Mutating a nanobody against an Acidianus HEPN domain

The target was a HEPN domain-containing protein from Acidianus, possibly just one domain of it. Its site was a mostly helical surface on which nonpolar side chains lay among polar and acidic ones. All structures and effects on binding were computed, and none was measured.

Target sequence: MMLIRTSAEIYLEEADEFLNKGDLVDACEKYYKAARESIILLAYKYNIHGDNIEDIVTKLAEILGDNIISYWAGASLLYTARKELDAELIKMYRQDVVELVNLANEKFNS

Starting nanobody: QVQLQESGGGLVQAGGSLRLSCAASGRTFSLLTMGWFRKAPGKEREFVAAILHDGWATYYADSVKGRFAFSRDNAKNTVYLQMNSLKPEDTAVYYCVAALRASYPLRRPENYDYWGQGTQVTVSS

Predicted starting complex, target first:
């Protein structure tokens, strides 16, 4: 049975395309979308509900470990600081997005 | 790079209060995870508190929970540690710390890239 590509993986690829073209704000926005989708997929998998995405991340951390909080912290900066980040900072926070996307893909297909 | 400057240390009687400040310069303050560590003579550096960017999560060592309050003011590029109900055991040099990424566990000093020079807090009995 082939692994199903998540919407989060698709957003990550699109974000990378924007970054490679030097479209930094668009890259940041798409990286954030990939991270947000990853949290939504994980919440669905574990039947987690919350008033906002940070509440959901906190509950997911009780199941998946505190690293998810760090990954979300980095991903949220890509959105809030998107007009201030240079490419090197985007690449640094991209690592947190990749961790979330990979985690969601791993758990969604298991 | 990030430069950190602590202030507000001093001598206080047991049961008293102090407020430490740490001003950050160099990088955009709103990106930083900020924290406090302390070092007493003959002891290892001890985690005191950490606050994530924009203040959405704050963490404390068990020894200071309920007595210390950590906050940030992004408009002033400054964090504050309000220390209440101080005890002689709180006597230490207090270091402001920062990192561009929140790396867990937040209590590990190796997870912070930038360190202030420290400010002395002395609590007399």
């Amino acid at each position: 049975m082939m692994l199903i590509r998540t919407s989060a993986e698709i957003y990550l690829e699109e974000a990378d395309e924007f970054l490679n073209k030097g479209d930094l704000v668009d890259a940041c926005e798409k990286y954030y979308k990939a991270a947000r989708e990853s949290i939504i997929l994980l919440a669905y998998k574990y039947n987690i509900h919350g008033d906002n995405i940070e509440d959901i991340v906190t509950k997911l951390a009780e199941i998946l470990g505190d690293n998810i909080i760090s990954y979300w912290a980095g991903a949220s900066l890509l959105y809030t600081a998107r007009k201030e980040l240079d490419a090197e900072l985007i690449k640094m926070y991209r690592q947190d997005v990749v961790e979330l996307v990979n985690l969601a893909n791993e758990k969604f297909n298991s | 790079q990030v430069q950190l400057q602590e202030s507000g240390g001093g001598l206080v009687q047991a049961g008293g209060s102090l407020r430490l400040s740490c001003a950050a310069s160099g990088r955009t303050f709103s990106l930083l995870t900020m924290g406090w560590f302390r070092k007493a003579p003959g002891k290892e550096r001890e985690f005191v508190a950490a606050i994530l960017h924009d203040g959405w999560a704050t963490y404390y060592a068990d020894s200071v929970k309920g007595r210390f309050a950590f906050s940030r003011d992004n408009a002033k590029n400054t964090v504050y540690l309000q220390m209440n109900s101080l005890k002689p055991e709180d006597t230490a040099v207090y270091y402001c710390v920062a990192a561009l990424r929140a790396s867990y566990p937040l209590r590990r000093p190796e997870n912070y890239d930038y360190w202030g020079q420290g400010t002395q807090v002395t609590v007399s009995s």

Numbering ran sequentially along each chain, without an antibody scheme. At the start, the binder's Leu31, in CDR1, lay against target Leu77 and Leu85. In CDR2, His53 hydrogen-bonded to target Ser76 and the Ala73 backbone, while Trp56 covered Glu54, Ile69, Trp72 and Ala73. CDR3 reached from target Asp66 and Ser70 to Met92, Tyr93 and Asp96. Each step mutated the working design, meaning the best so far, and was compared with it.

With glycine in place of Arg101, in CDR3, the binder was predicted to bind far less readily. The arginine had rested against target Met92 and Tyr93 and formed a salt bridge with Asp96. Glycine offered neither reach nor charge, and the variant could not be placed reliably on the target. The starting nanobody remained the working design.

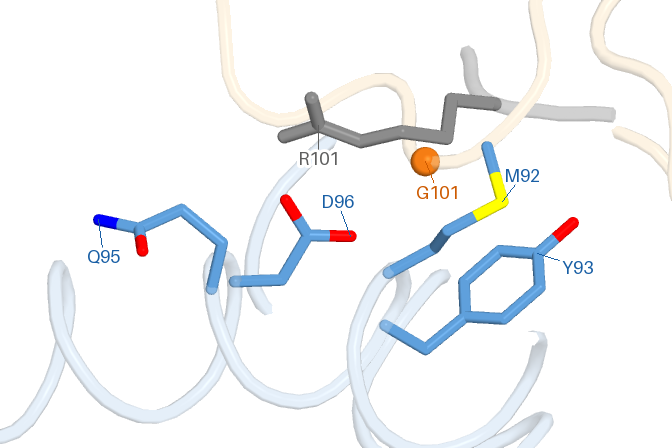
Glycine in place of Arg101 near target Met92, Tyr93, Gln95 and Asp96, with the old side chain gray, the new residue orange and the target blue. Here and below, any dashes link polar atoms that lie close in one sampled model; the discussion ignores those that don't recur across predictions.

In the variant with valine in place of Leu52, leucine in place of Tyr59 and glycine in place of Tyr104, the modelled bond with the target was far stronger. In CDR2, Val52 settled against target Ala73, which leucine had only grazed, and Leu59 exchanged a faint touch on Ile69 for contact with Asp66. In CDR3, Gly104 gave up the tyrosine's packing against Asp66 and Ser70 but made a backbone hydrogen bond to Ser70. The binder's Trp56, Arg101 and Leu106 also gained contacts. Smaller side chains may have let the loops sit closer, though no single mutation could be credited. All three were carried forward.

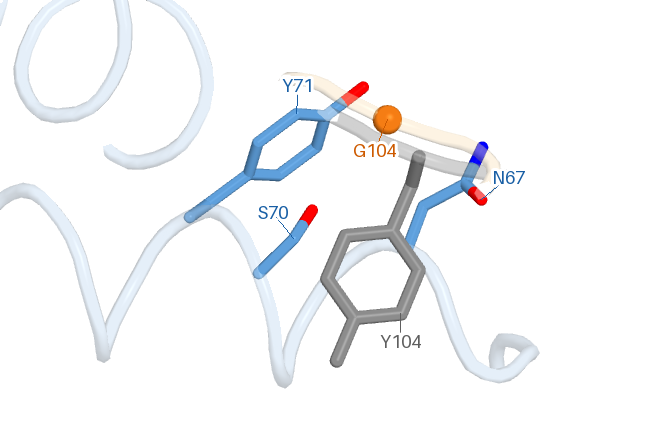
Glycine in place of Tyr104 near target Asn67, Ser70 and Tyr71, with the old binder laid onto the new pose.

Carrying glycine in place of Arg101, the new working design was impaired in predicted binding. Here the arginine had lain along target Met92, Gln95 and Asp96, with a hydrogen bond to Gln95 as well as the Asp96 salt bridge. Glycine merely brushed Tyr93. The penalty was smaller than before, perhaps because the rest of the interface now held better. Arginine stayed.

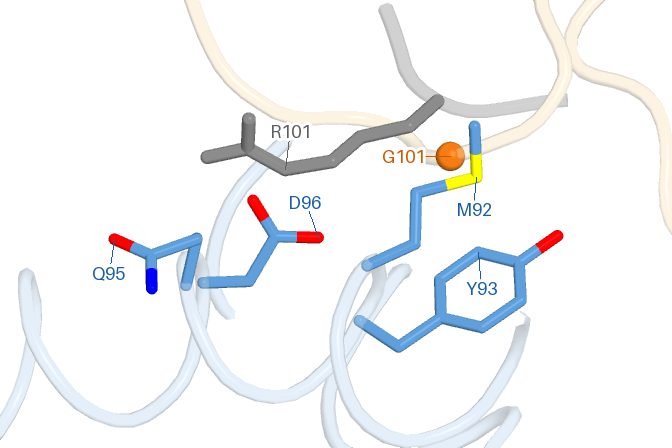
Glycine in place of Arg101 near target Met92, Tyr93, Gln95 and Asp96.

A CDR3 variant with leucine in place of Gly104, arginine in place of Pro105 and phenylalanine in place of Leu106 showed a loss in computed affinity. Leu104 lacked the glycine's hydrogen bond to target Ser70, and Arg105 scarcely reached Asn67, where proline had rested. Phe106 added contact with Ile69, and the binder's Ala102 and Ser103 picked up Ser70, but these gains evidently fell short. The added bulk may have crowded the loop, and the set was dropped.

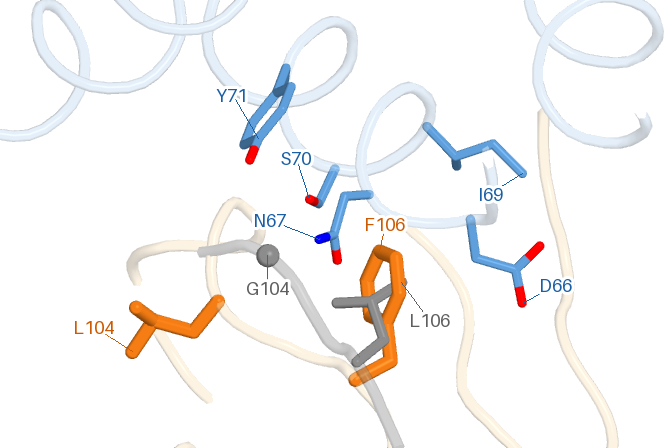
Leucine in place of Gly104 and phenylalanine in place of Leu106 near target Asp66, Asn67, Ile69, Ser70 and Tyr71.

The next step put asparagine in place of Arg101 and tyrosine in place of Gly104, and the predicted verdict was an impaired binder. The short, neutral Asn101 kept only the contact with target Met92, while Tyr104 hardly met Ser70. The binder's His53 also lost its bond to the Ala73 backbone. Polar links had gone in several places, so the cost could not be assigned to either mutation. Neither was kept.

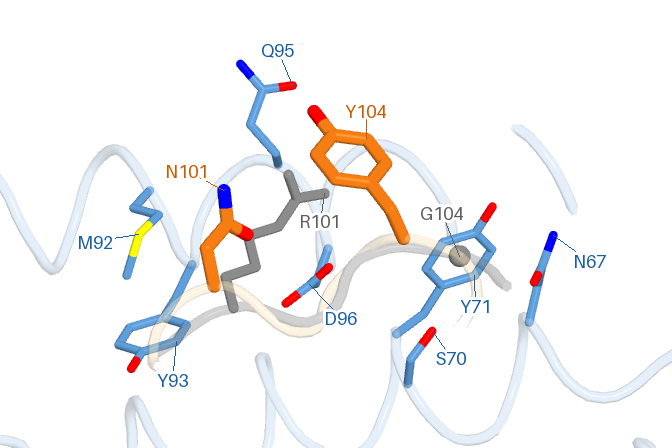
Asparagine in place of Arg101 and tyrosine in place of Gly104 near target Asn67, Ser70, Tyr71, Met92, Tyr93, Gln95 and Asp96.

With serine in place of Pro105, the binder was expected to bind more readily. Proline had sat against target Asn67, whereas serine only skimmed Asn67 and Ser70, so the contacts did not explain the gain. Removing proline's ring may have let CDR3 adopt a more comfortable shape. Ser105 joined the working design.

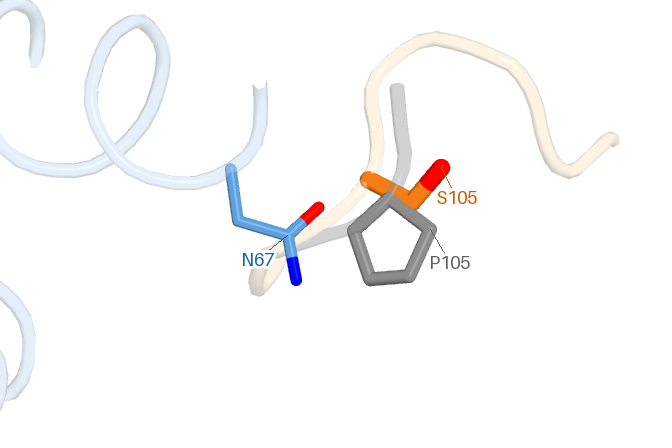
Serine in place of Pro105 beside target Asn67.

In the variant with aspartate in place of Gly104 and tyrosine in place of Arg107, the predicted bond was weaker than in the working design. The backbone hydrogen bond at position 104 moved from target Ser70 to Asn67. Tyr107 touched and hydrogen-bonded to Asp66, but could not replace the arginine's salt bridge there. The binder's Ala102 gained a bond to Ser70 as Leu106 lost contact with it. Adding negative charge and removing positive charge probably suited this acidic neighborhood poorly, and both mutations were discarded.

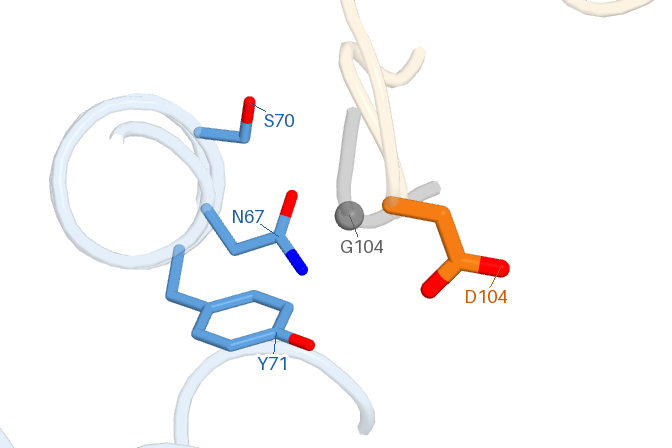
Aspartate in place of Gly104 near target Asn67, Ser70 and Tyr71.

Carrying histidine in place of Arg101 and asparagine in place of Leu106, the binder was impaired in modelled binding. His101 lay against target Met92, Tyr93, Gln95 and Asp96, but histidine is mostly uncharged, and the salt bridge became a hydrogen bond. Asn106 traded packing against Ser70 for a hydrogen bond, while the binder's Gly104 lost its own bond to that serine. The new bonds seemed poor substitutes, and the working design stood.

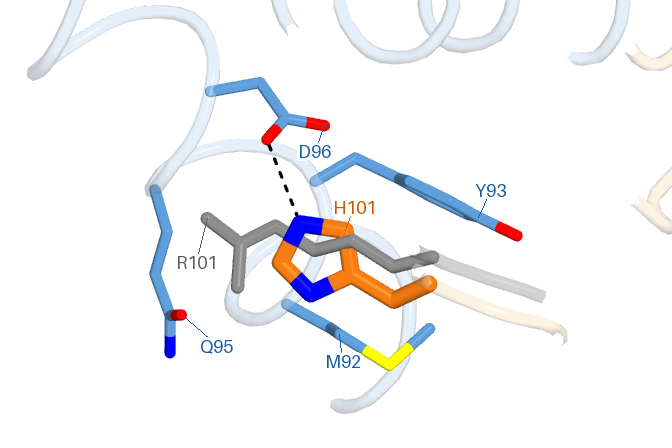
Histidine in place of Arg101 near target Met92, Tyr93, Gln95 and Asp96.

A variant with valine in place of Trp56, asparagine in place of Leu59 and tyrosine in place of Arg101 showed a large loss in predicted affinity. The old residues had covered the target's patch of Glu54, Val57, Ile69 and Trp72, touched Asp66 and paired with Asp96, respectively. No dependable binding arrangement emerged, possibly because CDR2 and CDR3 lost their holds together. None of the three was kept.

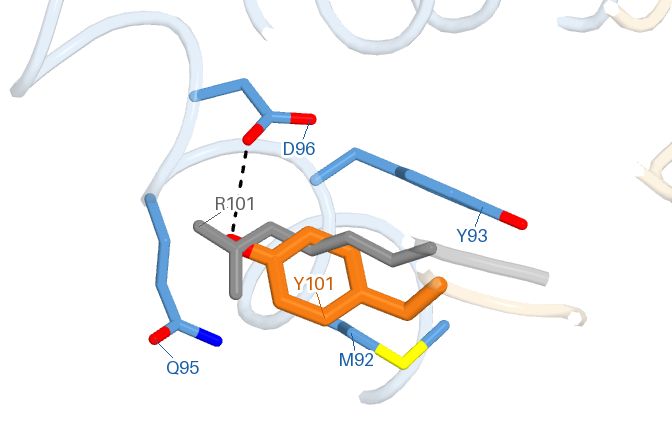
Tyrosine in place of Arg101 near target Met92, Tyr93, Gln95 and Asp96.

For aspartate in place of Val52, the computed verdict was a greatly impaired binder. Valine had fitted against target Ala73, whose methyl group offers a carboxylate no partner, and aspartate made little contact with it. The neighboring binder residue, His53, lost its hydrogen bonds to Ala73 and Ser76, despite new backbone bonds in CDR3. A charge at this nonpolar spot probably unsettled CDR2, so valine stayed.

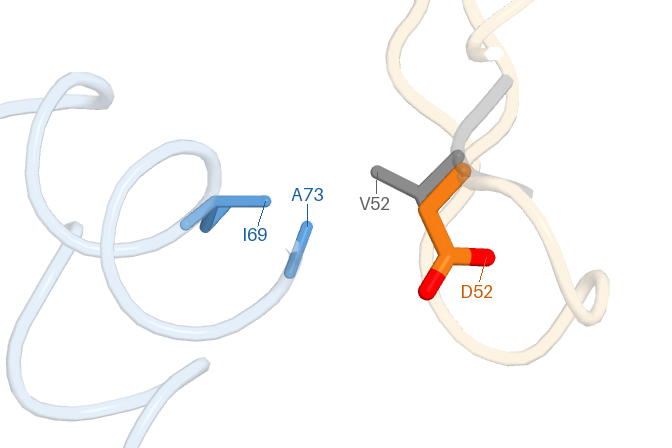
Aspartate in place of Val52 near target Ile69 and Ala73.

With glutamate in place of the binder's Ala57, in CDR2, the nanobody was predicted to bind less readily. Alanine had only grazed target Ile69, while glutamate pressed against it and hydrogen-bonded to Thr58. CDR1 and CDR3 gained contacts too, so the contacts did not account for the loss. Shielding a charge from water beside Ile69 may have been costly. The mutation was set aside.

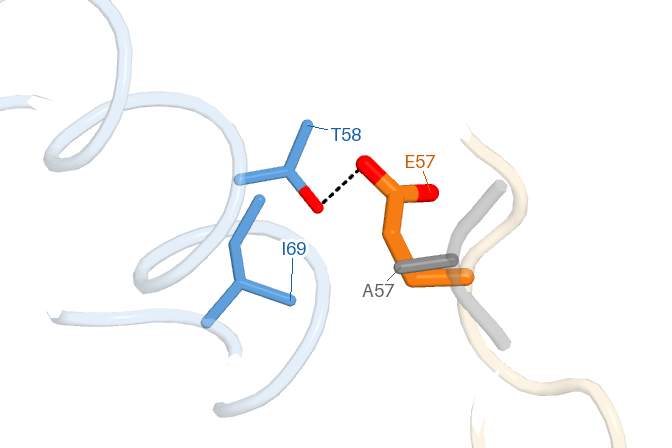
Glutamate in place of Ala57 near target Thr58 and Ile69.

In the variant with leucine in place of Ser30, tyrosine in place of His53 and histidine in place of Arg101, the computed bond was weaker. Leu30, in CDR1, lost the serine's faint contact with target Leu77. Tyr53 kept the packing and the Ser76 bond, and exchanged the bond to the Ala73 backbone for bonds to Thr80 and the Leu77 backbone. His101 again gave up the Asp96 salt bridge, which could have hidden any benefit from the tyrosine. The set was dropped.

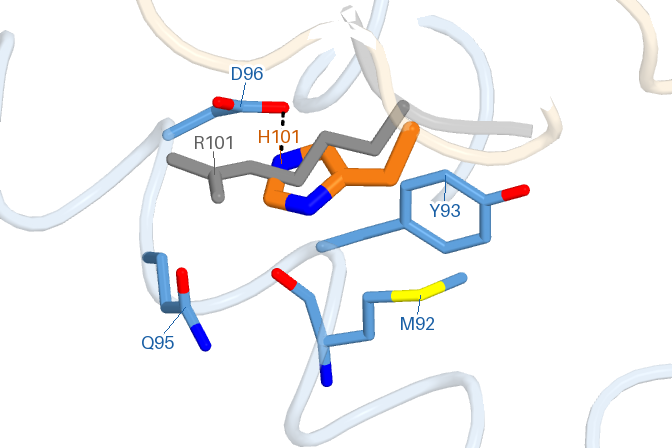
Histidine in place of Arg101 near target Met92, Tyr93, Gln95 and Asp96.

Carrying tryptophan in place of Leu100, in CDR3, the binder was impaired in predicted binding. Like leucine, tryptophan touched target Met92 and bonded to Tyr93 through its backbone. Elsewhere, however, the binder's His53 lost its hydrogen bond to Ser76, and Arg101 lost its bond to Gln95. The larger ring may have shifted the binder without adding useful contact. Leucine stayed.

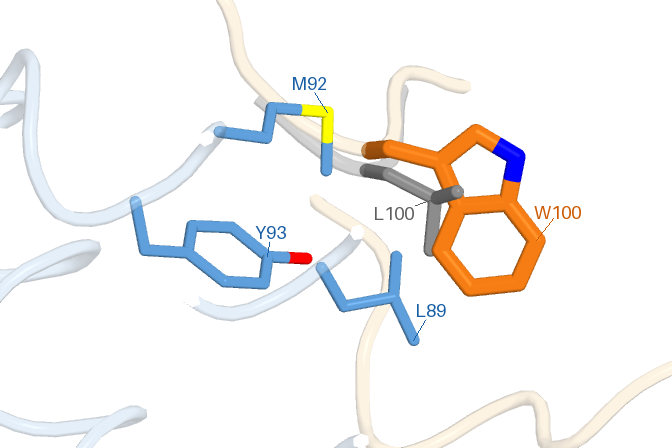
Tryptophan in place of Leu100 near target Leu89, Met92 and Tyr93.

A variant with isoleucine in place of Leu31 and tyrosine in place of Leu59 showed a large loss in modelled affinity. Ile31 still met target Leu77, and Tyr59 added Ile69 to the contact with Asp66. At target Ser70, the binder's Leu106 lost contact and Ala102 gained a backbone bond. These modest shifts did not explain so large a drop, and neither mutation was kept.

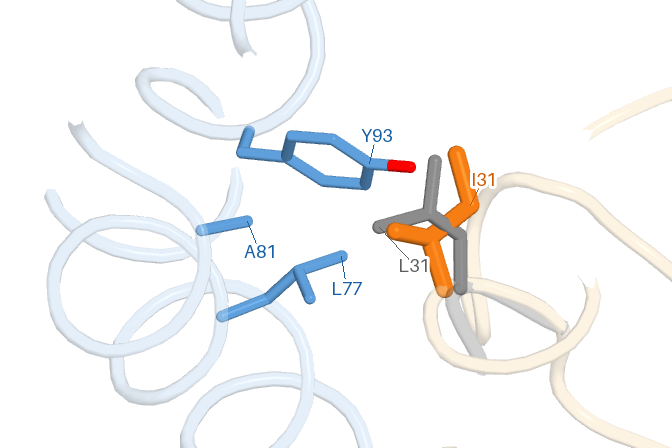
Isoleucine in place of Leu31 near target Leu77, Ala81 and Tyr93.

Next came asparagine in place of Leu59, tyrosine in place of Leu100 and isoleucine in place of Arg101, and the predicted verdict was a greatly impaired binder. Asn59 hydrogen-bonded to target Asp66, where leucine had packed. Tyr100 lost the backbone bond to Tyr93, and Ile101 made only glancing contacts, with no salt bridge. A new backbone bond from the binder's Ser103 to Asp96 apparently could not rescue this loosened stretch of CDR3. The working design was unchanged.

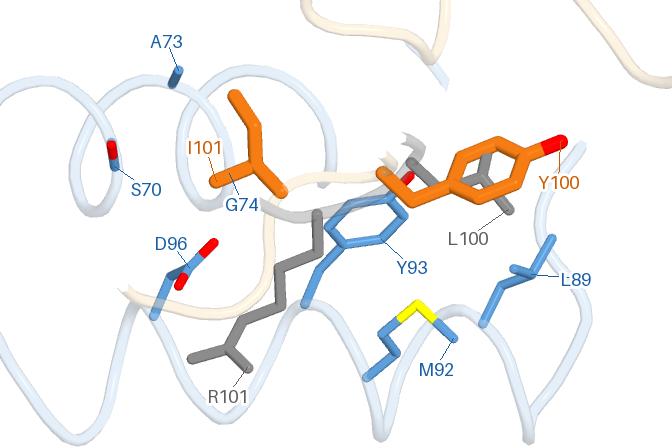
Isoleucine in place of Arg101 and tyrosine in place of Leu100 near target Ser70, Ala73, Gly74, Leu89, Met92, Tyr93 and Asp96.

With serine in place of Arg101 and asparagine in place of Gly104, the binder was expected to bind less readily. Ser101 retained only the contact with target Met92, and Asn104 lacked the backbone bond to Ser70. The binder's Ser103 again bonded to Asp96, but a neutral backbone group was probably no match for arginine's charge. Both mutations were discarded.

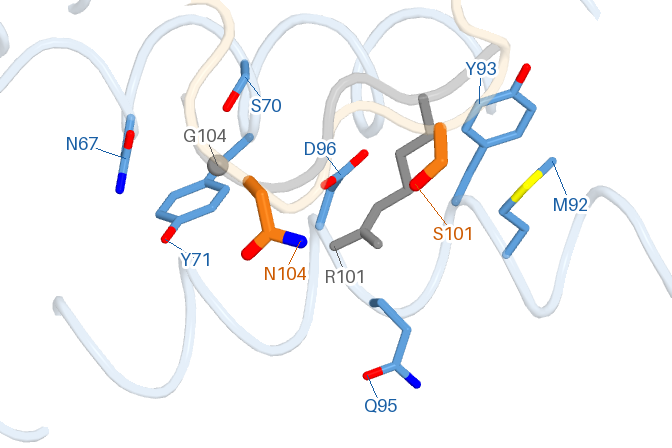
Serine in place of Arg101 and asparagine in place of Gly104 near target Asn67, Ser70, Tyr71, Met92, Tyr93, Gln95 and Asp96.

In the variant with asparagine in place of Leu100, the predicted bond was weaker. The contact with target Met92 and the backbone bond to Tyr93 both survived, and the binder's Ala102 and Ser105 gained backbone bonds, so the contacts alone gave no explanation. Taken with the tryptophan result, this suggested that the spot preferred a nonpolar side chain of moderate size. Leucine was retained.

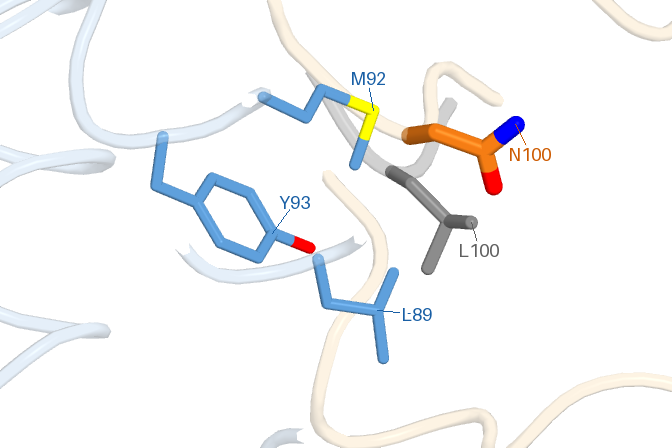
Asparagine in place of Leu100 near target Leu89, Met92 and Tyr93.

Carrying valine in place of Arg27 and tryptophan in place of Leu31, both in CDR1, the binder was improved in computed binding. Val27 had no lasting contact, where arginine had brushed target Leu89. Trp31 spread beyond the leucine's contact with Leu77 to reach Ala81, Glu84, Leu85 and Leu89, although the binder's Arg101 lost its hydrogen bond to Gln95. A broad ring over this largely nonpolar patch was a plausible source of the gain, but it was not tested alone. Both mutations entered the working design.

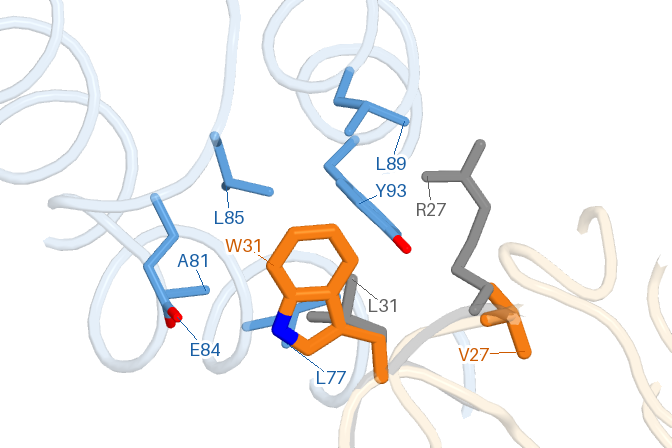
Tryptophan in place of Leu31 and valine in place of Arg27, with target Leu77, Ala81, Glu84, Leu85, Leu89 and Tyr93.

A variant with methionine in place of Trp56 showed a loss in predicted affinity. Methionine kept the contact with target Glu54 but left Val57, Ile69 and Trp72, while the binder's Ser105 gained a backbone bond to Asn67. A slender, flexible chain apparently could not cover this patch as the flat indole had. Tryptophan stayed.

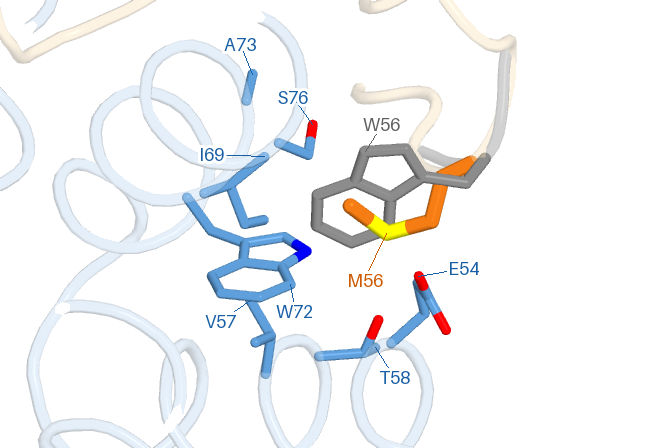
Methionine in place of Trp56 near target Glu54, Val57, Thr58, Ile69, Trp72, Ala73 and Ser76.

The best design overall carried Val27, Trp31, Val52, Leu59, Gly104 and Ser105. It was predicted to bind far better than the starting nanobody, with a confidently modelled interface.

Final nanobody: QVQLQESGGGLVQAGGSLRLSCAASGVTFSWLTMGWFRKAPGKEREFVAAIVHDGWATLYADSVKGRFAFSRDNAKNTVYLQMNSLKPEDTAVYYCVAALRASGSLRRPENYDYWGQGTQVTVSS

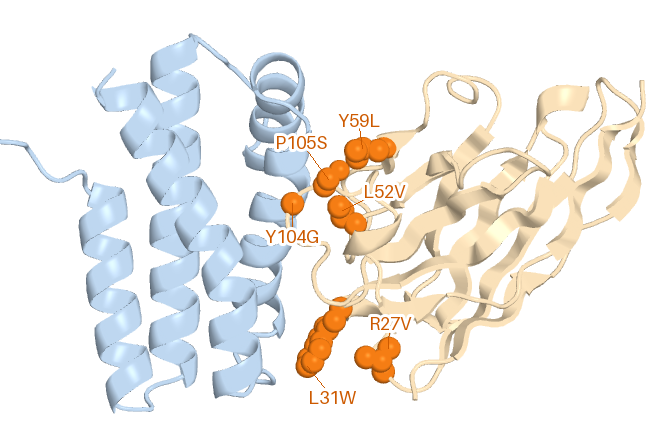
The whole final complex, with the target pale blue, the binder pale orange and the side chains that differ from the start as orange spheres.

For this target, the predictions favored broad aromatic cover on two patches, with binder Trp56 over target Val57, Ile69 and Trp72, and binder Trp31 between target Leu77 and Leu89. They favored a small nonpolar residue at binder position 52 against target Ala73, with His53 beside it bonding to Ser76 and the Ala73 backbone. Positive charge suited the target's aspartates, with binder Arg101 at Asp96 and, on less direct evidence, Arg107 at Asp66. Leucine was preferred at binder position 100 and serine over proline at 105. Gly104 and Leu106 against target Ser70, and Leu59 against Asp66, also belonged to the favored interface, though they were only ever changed alongside other residues.

The predictions argued against replacing Arg101, shrinking Trp56, placing acidic side chains at binder positions 52 or 57, and probably against any side chain at 104. Extra hydrogen bonds were no guarantee of better predicted binding, especially where they came with the loss of a salt bridge or nonpolar packing.